Designing a minibinder against a bacterial CDGSH iron-binding protein

A histidine on a short helix, just beyond a cysteine-bearing loop, was the landmark of the site studied here. It belonged to the target, a bacterial iron-binding zinc finger CDGSH type domain-containing protein.

Target sequence: MIKTVDNGPLQVKGPIRLVDHDGTSYELGPERTRLLCRCGMSATKPFCDGAHARNGFSATERST

Starting minibinder, 93 residues: GRREVRLVRRLLRAIERFIRAYRSGRVSEKRLLRRQRRLLRKAKRVVRRLRPRHAREFSIHVREFEEARDDAEDALAYAEMFAKYARSWLAQQ

Predicted starting complex, target first:
Amino acid sequence: MIKTVDNGPLQVKGPIRLVDHDGTSYELGPERTRLLCRCGMSATKPFCDGAHARNGFSATERST
Amino acid sequence: GRREVRLVRRLLRAIERFIRAYRSGRVSEKRLLRRQRRLLRKAKRVVRRLRPRHAREFSIHVREFEEARDDAEDALAYAEMFAKYARSWLAQQ
Repeated sequence: MIKTVDNGPLQVKGPIRLVDHDGTSYELGPERTRLLCRCGMSATKPFCDGAHARNGFSATERST
Repeated sequence: GRREVRLVRRLLRAIERFIRAYRSGRVSEKRLLRRQRRLLRKAKRVVRRLRPRHAREFSIHVREFEEARDDAEDALAYAEMFAKYARSWLAQQ
């Protein structure tokens, strides 16, 4: 499951395979919850580092 | 200033203790969620003592961490993100 957190990251719950541009998988730990950057400012992309708070990132869209 | 740096450094240590408690595997989920609530109270006290610009940014992370209060795995993810942010903030001071 992937959830868009208002003004923040993508929250991913459950097992995933995350691959880079070349198709190589990221080595992920055993955690079931992960936070992925969507603000574009993380220093640890594709993983969130909390930078969305510093940059005033705004995203509150709904699917409908 | 120096006081804000000390406050944030102490908060970061508290967040890191929570992460270690989770990762140890020796603390029940119920106890982890109790520790999270205590950590939230500490974080809110720190926010009140920061200048407005910093208080706004830290409050975003406090709110996100607070919203993860029903699931210890979510709480871990947001605690790790909050720690990353606090480390980055300290490095810029």

The binder faced the target mainly with its third and fourth helices. Each new design carried substitutions in the best binder so far, called the working design. Nothing was tested at the bench, so all structures and effects on binding are computed predictions.

The first design made Glu64→Lys in helix 3, where the glutamate had hydrogen-bonded to and rested against that target histidine, His52. The substitution was computed to be strongly unfavorable. Lysine turned toward the target's Val5 and the backbone of Asp6, which apparently could not compensate for leaving His52.

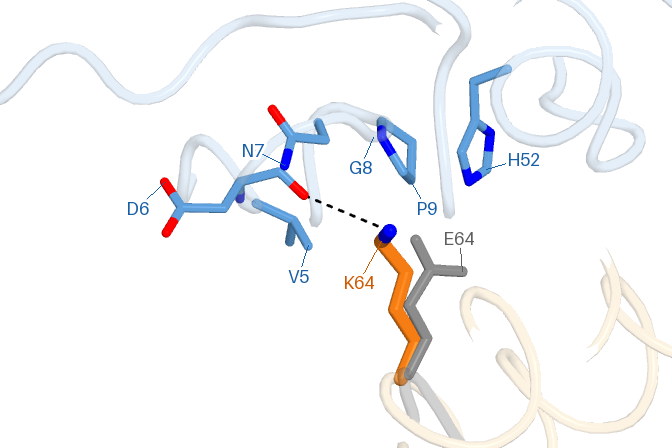
Glu64→Lys, with the old side chain in gray, the new in orange, and target residues including Val5, Asp6 and His52 in blue. Throughout, dashed lines are the polar contacts of just the one model drawn; only those that persist from model to model count as bonds in the text.

Glu73→Trp/Tyr78→Phe/Lys84→Ser changed helix 4, whose original residues had formed, respectively, a salt bridge with target Arg32 and hydrogen bonds to target Gln11 and the Cys48 backbone. This was a poorer predicted binder. The new side chains still touched the target but made none of those polar links, a likely cost that could not be assigned to any one substitution.

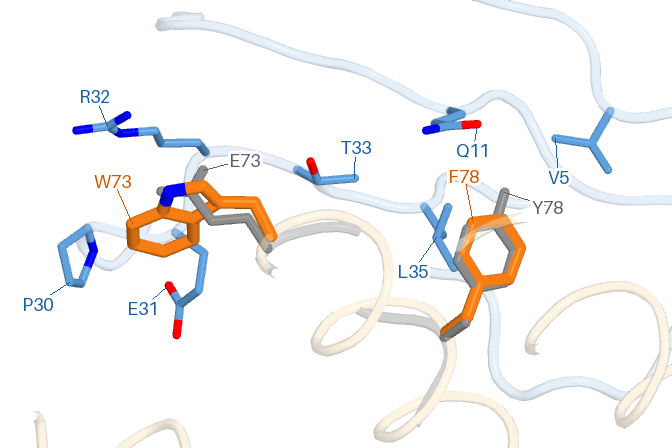
Glu73→Trp/Tyr78→Phe beside target Gln11, Glu31, Arg32 and Leu35.

Next came Arg23→Lys/His61→Ser/Gln92→Tyr. In helix 1, Arg23 had paired with target Glu31. His61, in helix 3, had lain against target Gly50 and Ala53, hydrogen-bonding to the glycine's backbone, while Gln92 in helix 4 had grazed target Arg54. The combination was computed to be highly unfavorable. The binder could no longer be placed reliably, leaving no contacts to interpret.

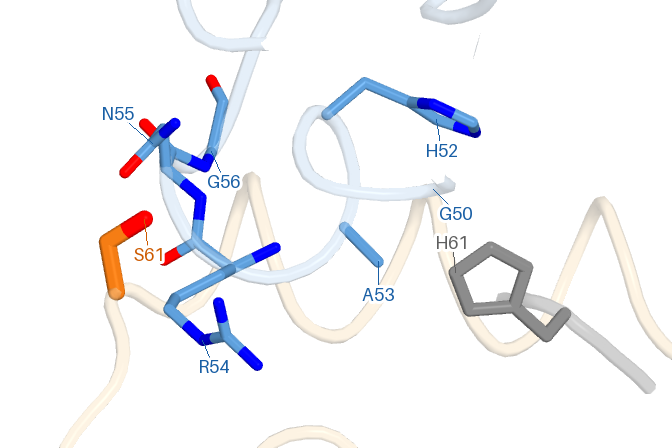
His61→Ser, laid onto the earlier design's pose, near target Gly50, His52 and Ala53.

In Glu57→Leu/Glu73→Asp/Tyr85→His, Glu57 of helix 3 had touched target Ala53 and Arg54, Glu73 had paired with target Arg32, and Tyr85 of helix 4 had covered target Gly50 and Arg54. A poorer predicted binder resulted. Asp73 kept the salt bridge, but Leu57 and His85 reached only Arg54, which lost its hydrogen bond from binder Ser88. Thinner coverage of this patch may have been responsible.

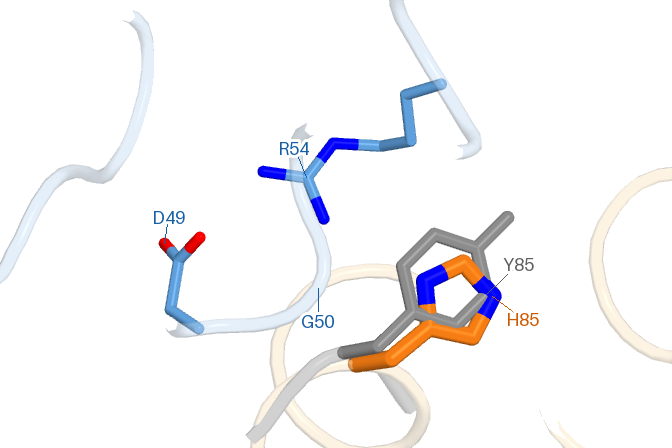
Tyr85→His with target Asp49, Gly50 and Arg54.

Tyr78→Val/Lys84→Ala/Tyr85→Phe replaced the residues that had met the target at Gln11 and Leu35, at Cys48 and Asp49, and at Gly50 and Arg54. The set was computed to be unfavorable. Phe85 added contact with target Ala53, but Val78 scarcely reached Leu35, and the hydrogen bonds to Gln11 and Cys48 disappeared. The two shortened side chains probably gave up more than the phenylalanine supplied.

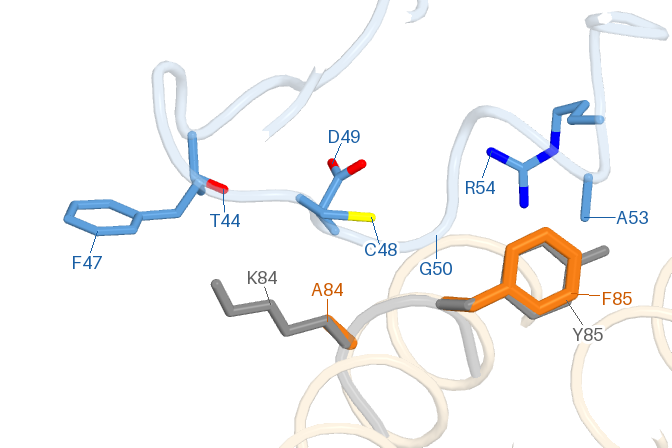
Lys84→Ala/Tyr85→Phe near target Cys48, Asp49, Gly50 and Arg54.

With Glu73→Asp/Leu76→Asn/Tyr85→Phe, the changes fell on the partner of target Arg32, a helix 4 leucine that had brushed target Glu31, and the ring over target Gly50 and Arg54. This was a better predicted binder and became the working design. All three positions kept essentially the same contacts, which therefore did not explain the gain. Asp73 and Phe85 had each appeared in a poorer design, a reminder that a group's outcome says little about its individual members.

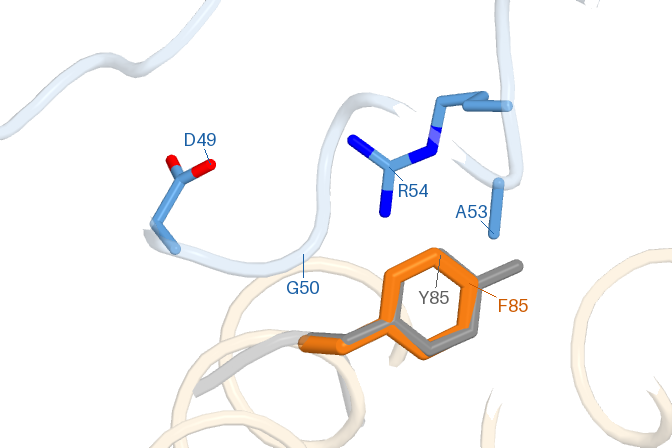
Tyr85→Phe beside target Gly50, Ala53 and Arg54.

Tyr78→Phe was then made alone, at a tyrosine that had leaned on target Gln11 and Leu35 and hydrogen-bonded to the former. It was computed to be about neutral, and tyrosine stayed. Phenylalanine preserved the packing while binder Asp74 picked up a hydrogen bond to Gln11, suggesting that the hydroxyl was dispensable.

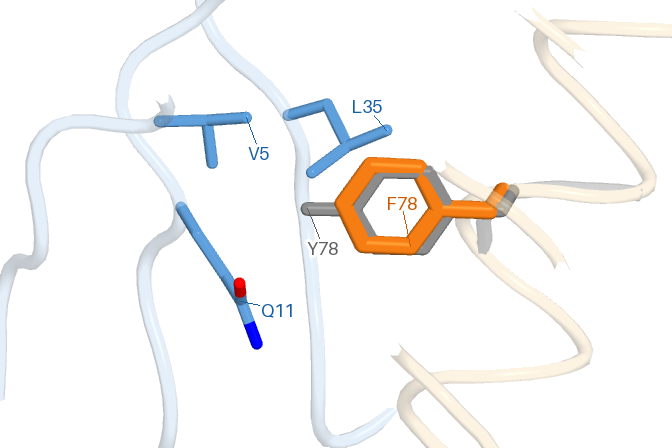
Tyr78→Phe with target Val5, Gln11 and Leu35.

His61→Met/Glu64→Asp/Asp73→Lys altered the residues facing target Gly50 and Ala53, His52, and Arg32, respectively. Predicted binding was about the same, and the substitutions were not kept. Met61 lay against Gly50 and His52, Asp64 retained the hydrogen bond to His52, and Lys73 lost the salt bridge. Either that bridge mattered little or the other changes offset its loss.

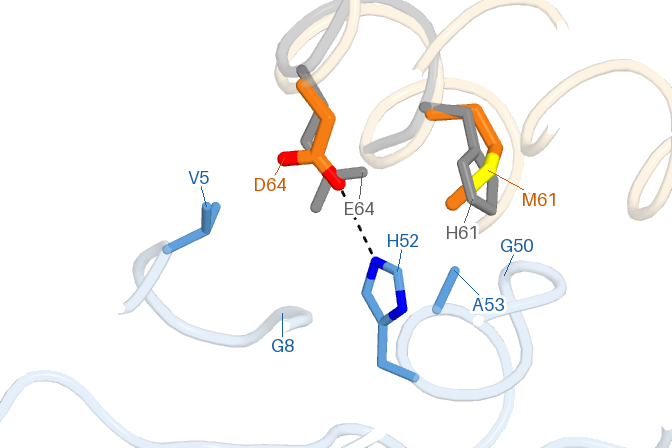
His61→Met/Glu64→Asp around target Gly50, His52 and Ala53.

Ala77→Asn/Tyr78→Met/Lys84→His involved a helix 4 alanine that had sat against target Thr33 and Leu35, the tyrosine on target Gln11 and Leu35, and a lysine by then hydrogen-bonded to target Thr44 as well as Cys48. The result was a much poorer predicted binder. No dependable arrangement of the complex emerged, so crowding at the alanine's position was only one possible cause.

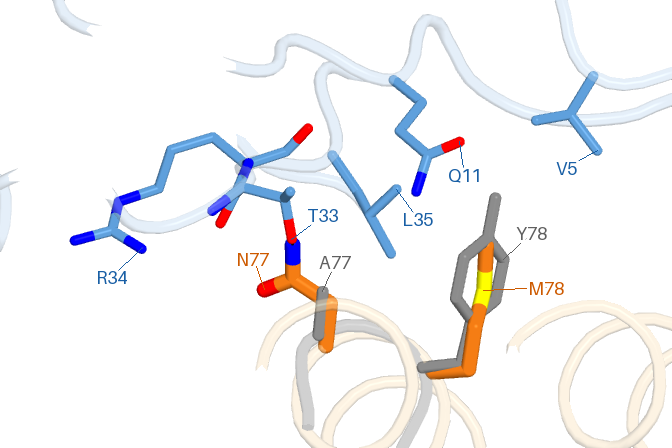
Ala77→Asn/Tyr78→Met near target Gln11, Thr33 and Leu35.

Tyr78→Gln exchanged the ring on target Gln11 and Leu35 for a flexible amide. This was computed to be unfavorable. Glutamine made no hydrogen bond to Gln11 and only skimmed Leu35. Since phenylalanine had been tolerated, the ring's packing seemed to be what this position contributed.

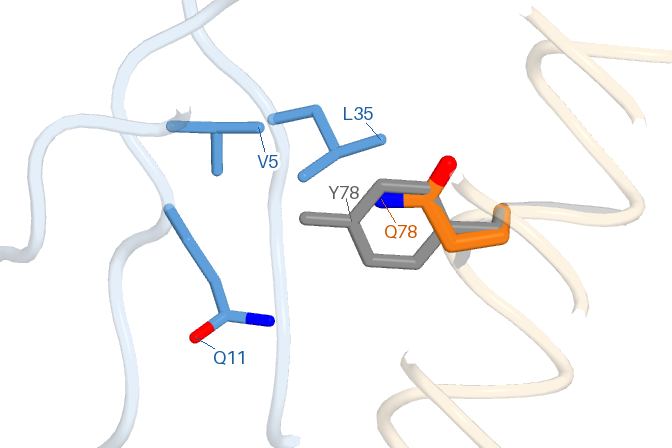
Tyr78→Gln beside target Val5, Gln11 and Leu35.

Ala77→Leu/Tyr78→Ile/Phe85→Leu put branched aliphatic side chains where alanine had met target Thr33 and Leu35, tyrosine target Gln11 and Leu35, and phenylalanine target Gly50 and Arg54. The design was a far poorer predicted binder. Its position on the target was too uncertain to read contacts from, though the outcome suggested that hydrophobicity could not stand in for shape.

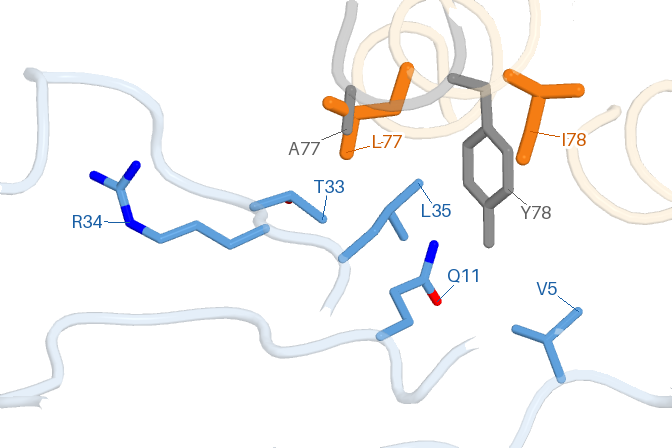
Ala77→Leu/Tyr78→Ile with target Gln11, Thr33 and Leu35.

His61→Leu replaced the histidine that had touched target Gly50 and Ala53 and hydrogen-bonded to the Gly50 backbone. Computed to be favorable, it was carried into the working design. Leucine touched only Ala53, while binder Met81 gained contact with target Asp49. A polar group must shed water to enter an interface, so the histidine's hydrogen bond may have been worth less than a simple nonpolar contact.

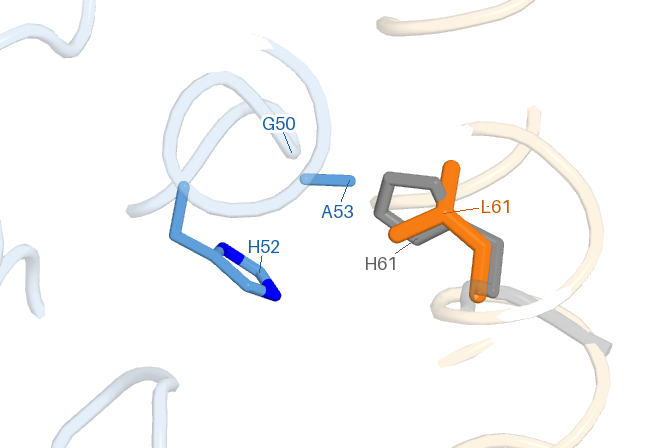
His61→Leu next to target Gly50, His52 and Ala53.

Ser59→Ala changed a helix 3 residue that had made no lasting contact with the target. The effect was computed to be roughly neutral, and serine was retained. Alanine also stayed clear of the target, which probably explained the indifference.

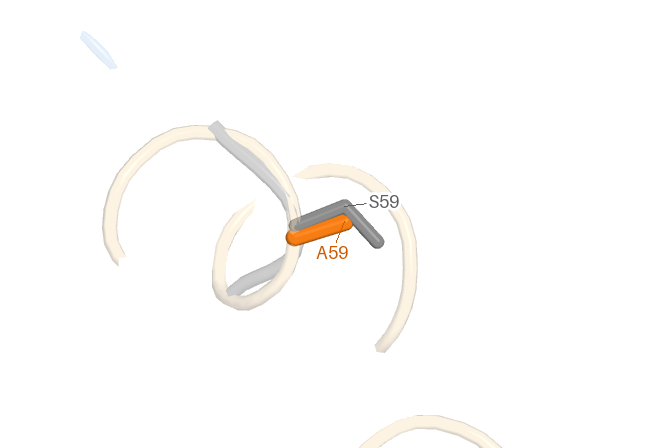
Ser59→Ala, with no target residue near enough to be drawn.

In Asp71→Gln/Ala77→Ile/Glu80→Asp, the loop residue Asp71 had formed a salt bridge with target Lys13, Ala77 had rested on target Thr33 and Leu35, and Glu80 in helix 4 had sat near the like charge of target Glu31. Together they were computed to be strongly unfavorable. Gln71 held Lys13 by just a hydrogen bond, Ile77 kept the alanine's neighbors, and Asp80 made no persistent contact. Binder Lys84 lost its hydrogen bonds, and binder Asp73 its packing on target Arg32. The bulkier isoleucine may have shifted the helix, although the lost salt bridge could also have mattered.

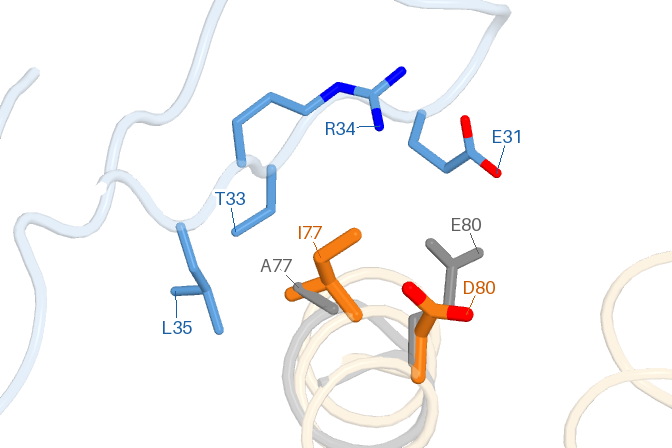
Ala77→Ile/Glu80→Asp near target Glu31, Thr33 and Leu35.

Met81→Tyr changed the helix 4 residue nestled among target Leu35, Cys48, Asp49, Gly50 and His52. A much poorer predicted binder came of it. Tyrosine touched the same residues, so the contacts alone gave no explanation. Plausibly, a rigid ring with a polar tip fitted badly where flexible methionine could adapt.

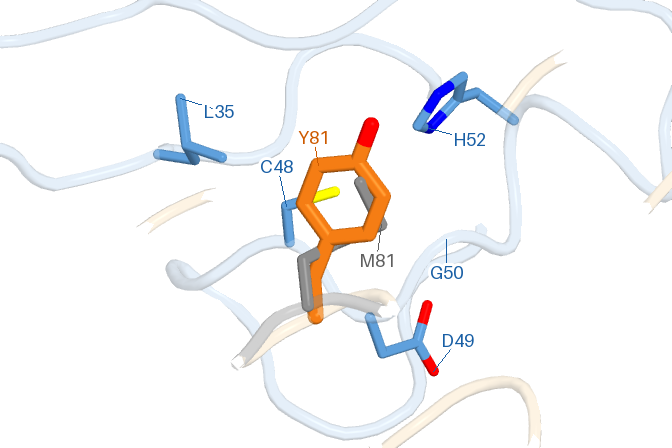
Met81→Tyr among target Leu35, Cys48, Asp49, Gly50 and His52.

Leu61→Gln placed a polar side chain of similar size where leucine had touched target Ala53. It was computed to be unfavorable. Glutamine still reached Ala53, and binder Ser88 regained its hydrogen bond to target Arg54, so the decline more likely reflected a preference for nonpolar character than a missing contact.

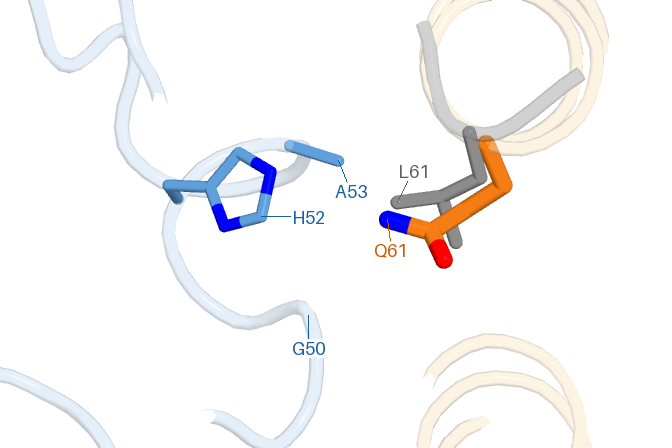
Leu61→Gln with target Gly50, His52 and Ala53.

Leu61→Ala/Ala77→Leu/Tyr78→Phe shrank the residue on target Ala53, enlarged the one on target Thr33 and Leu35, and removed the hydroxyl bonded to target Gln11. This was a far poorer predicted binder. Ala61 fell out of contact, Leu77 spread onto target Gln11 and Arg34, and Phe78 stayed on Leu35. Binder Asp74 switched its hydrogen bond from Thr33 to Gln11, and binder Asp73 and Met81 lost their packing on target Arg32 and Asp49, respectively. As Phe78 alone had been neutral earlier, crowding at 77 and the gap at 61 were the likelier causes.

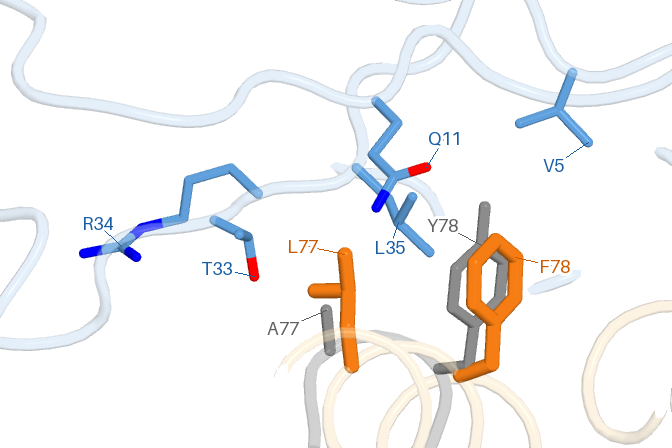
Ala77→Leu/Tyr78→Phe beside target Gln11, Thr33, Arg34 and Leu35.

The best design overall carried His61→Leu/Glu73→Asp/Leu76→Asn/Tyr85→Phe. It was a far better predicted binder than the start, with a confidently modelled interface.

Final sequence: GRREVRLVRRLLRAIERFIRAYRSGRVSEKRLLRRQRRLLRKAKRVVRRLRPRHAREFSILVREFEEARDDADDANAYAEMFAKFARSWLAQQ

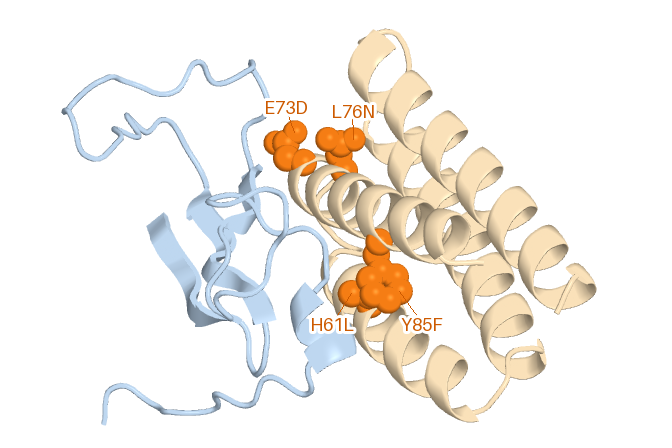
The whole final complex, with the target in pale blue, the binder in pale orange, and side chains that differ from the start as orange spheres.

For this target, the predictions favored a close fit of binder helix 4 around target Leu35: flexible methionine at 81, an aromatic ring at 78, and probably a small residue at 77, although alanine was only ever replaced alongside other changes. On binder helix 3, they favored nonpolar leucine at 61 against target Ala53 and an acidic residue at 64 to hydrogen-bond with target His52. Around this center, the best design kept Phe85 over target Gly50 and Arg54, Asp71 and Asp74 paired with target Lys13, and Lys84 bonded to target Thr44 and Cys48, though their separate contributions were not isolated. The changes to avoid, by these predictions, were lysine at 64, tyrosine at 81, glutamine at 61, loss of the ring at 78 and, less certainly, added bulk at 77.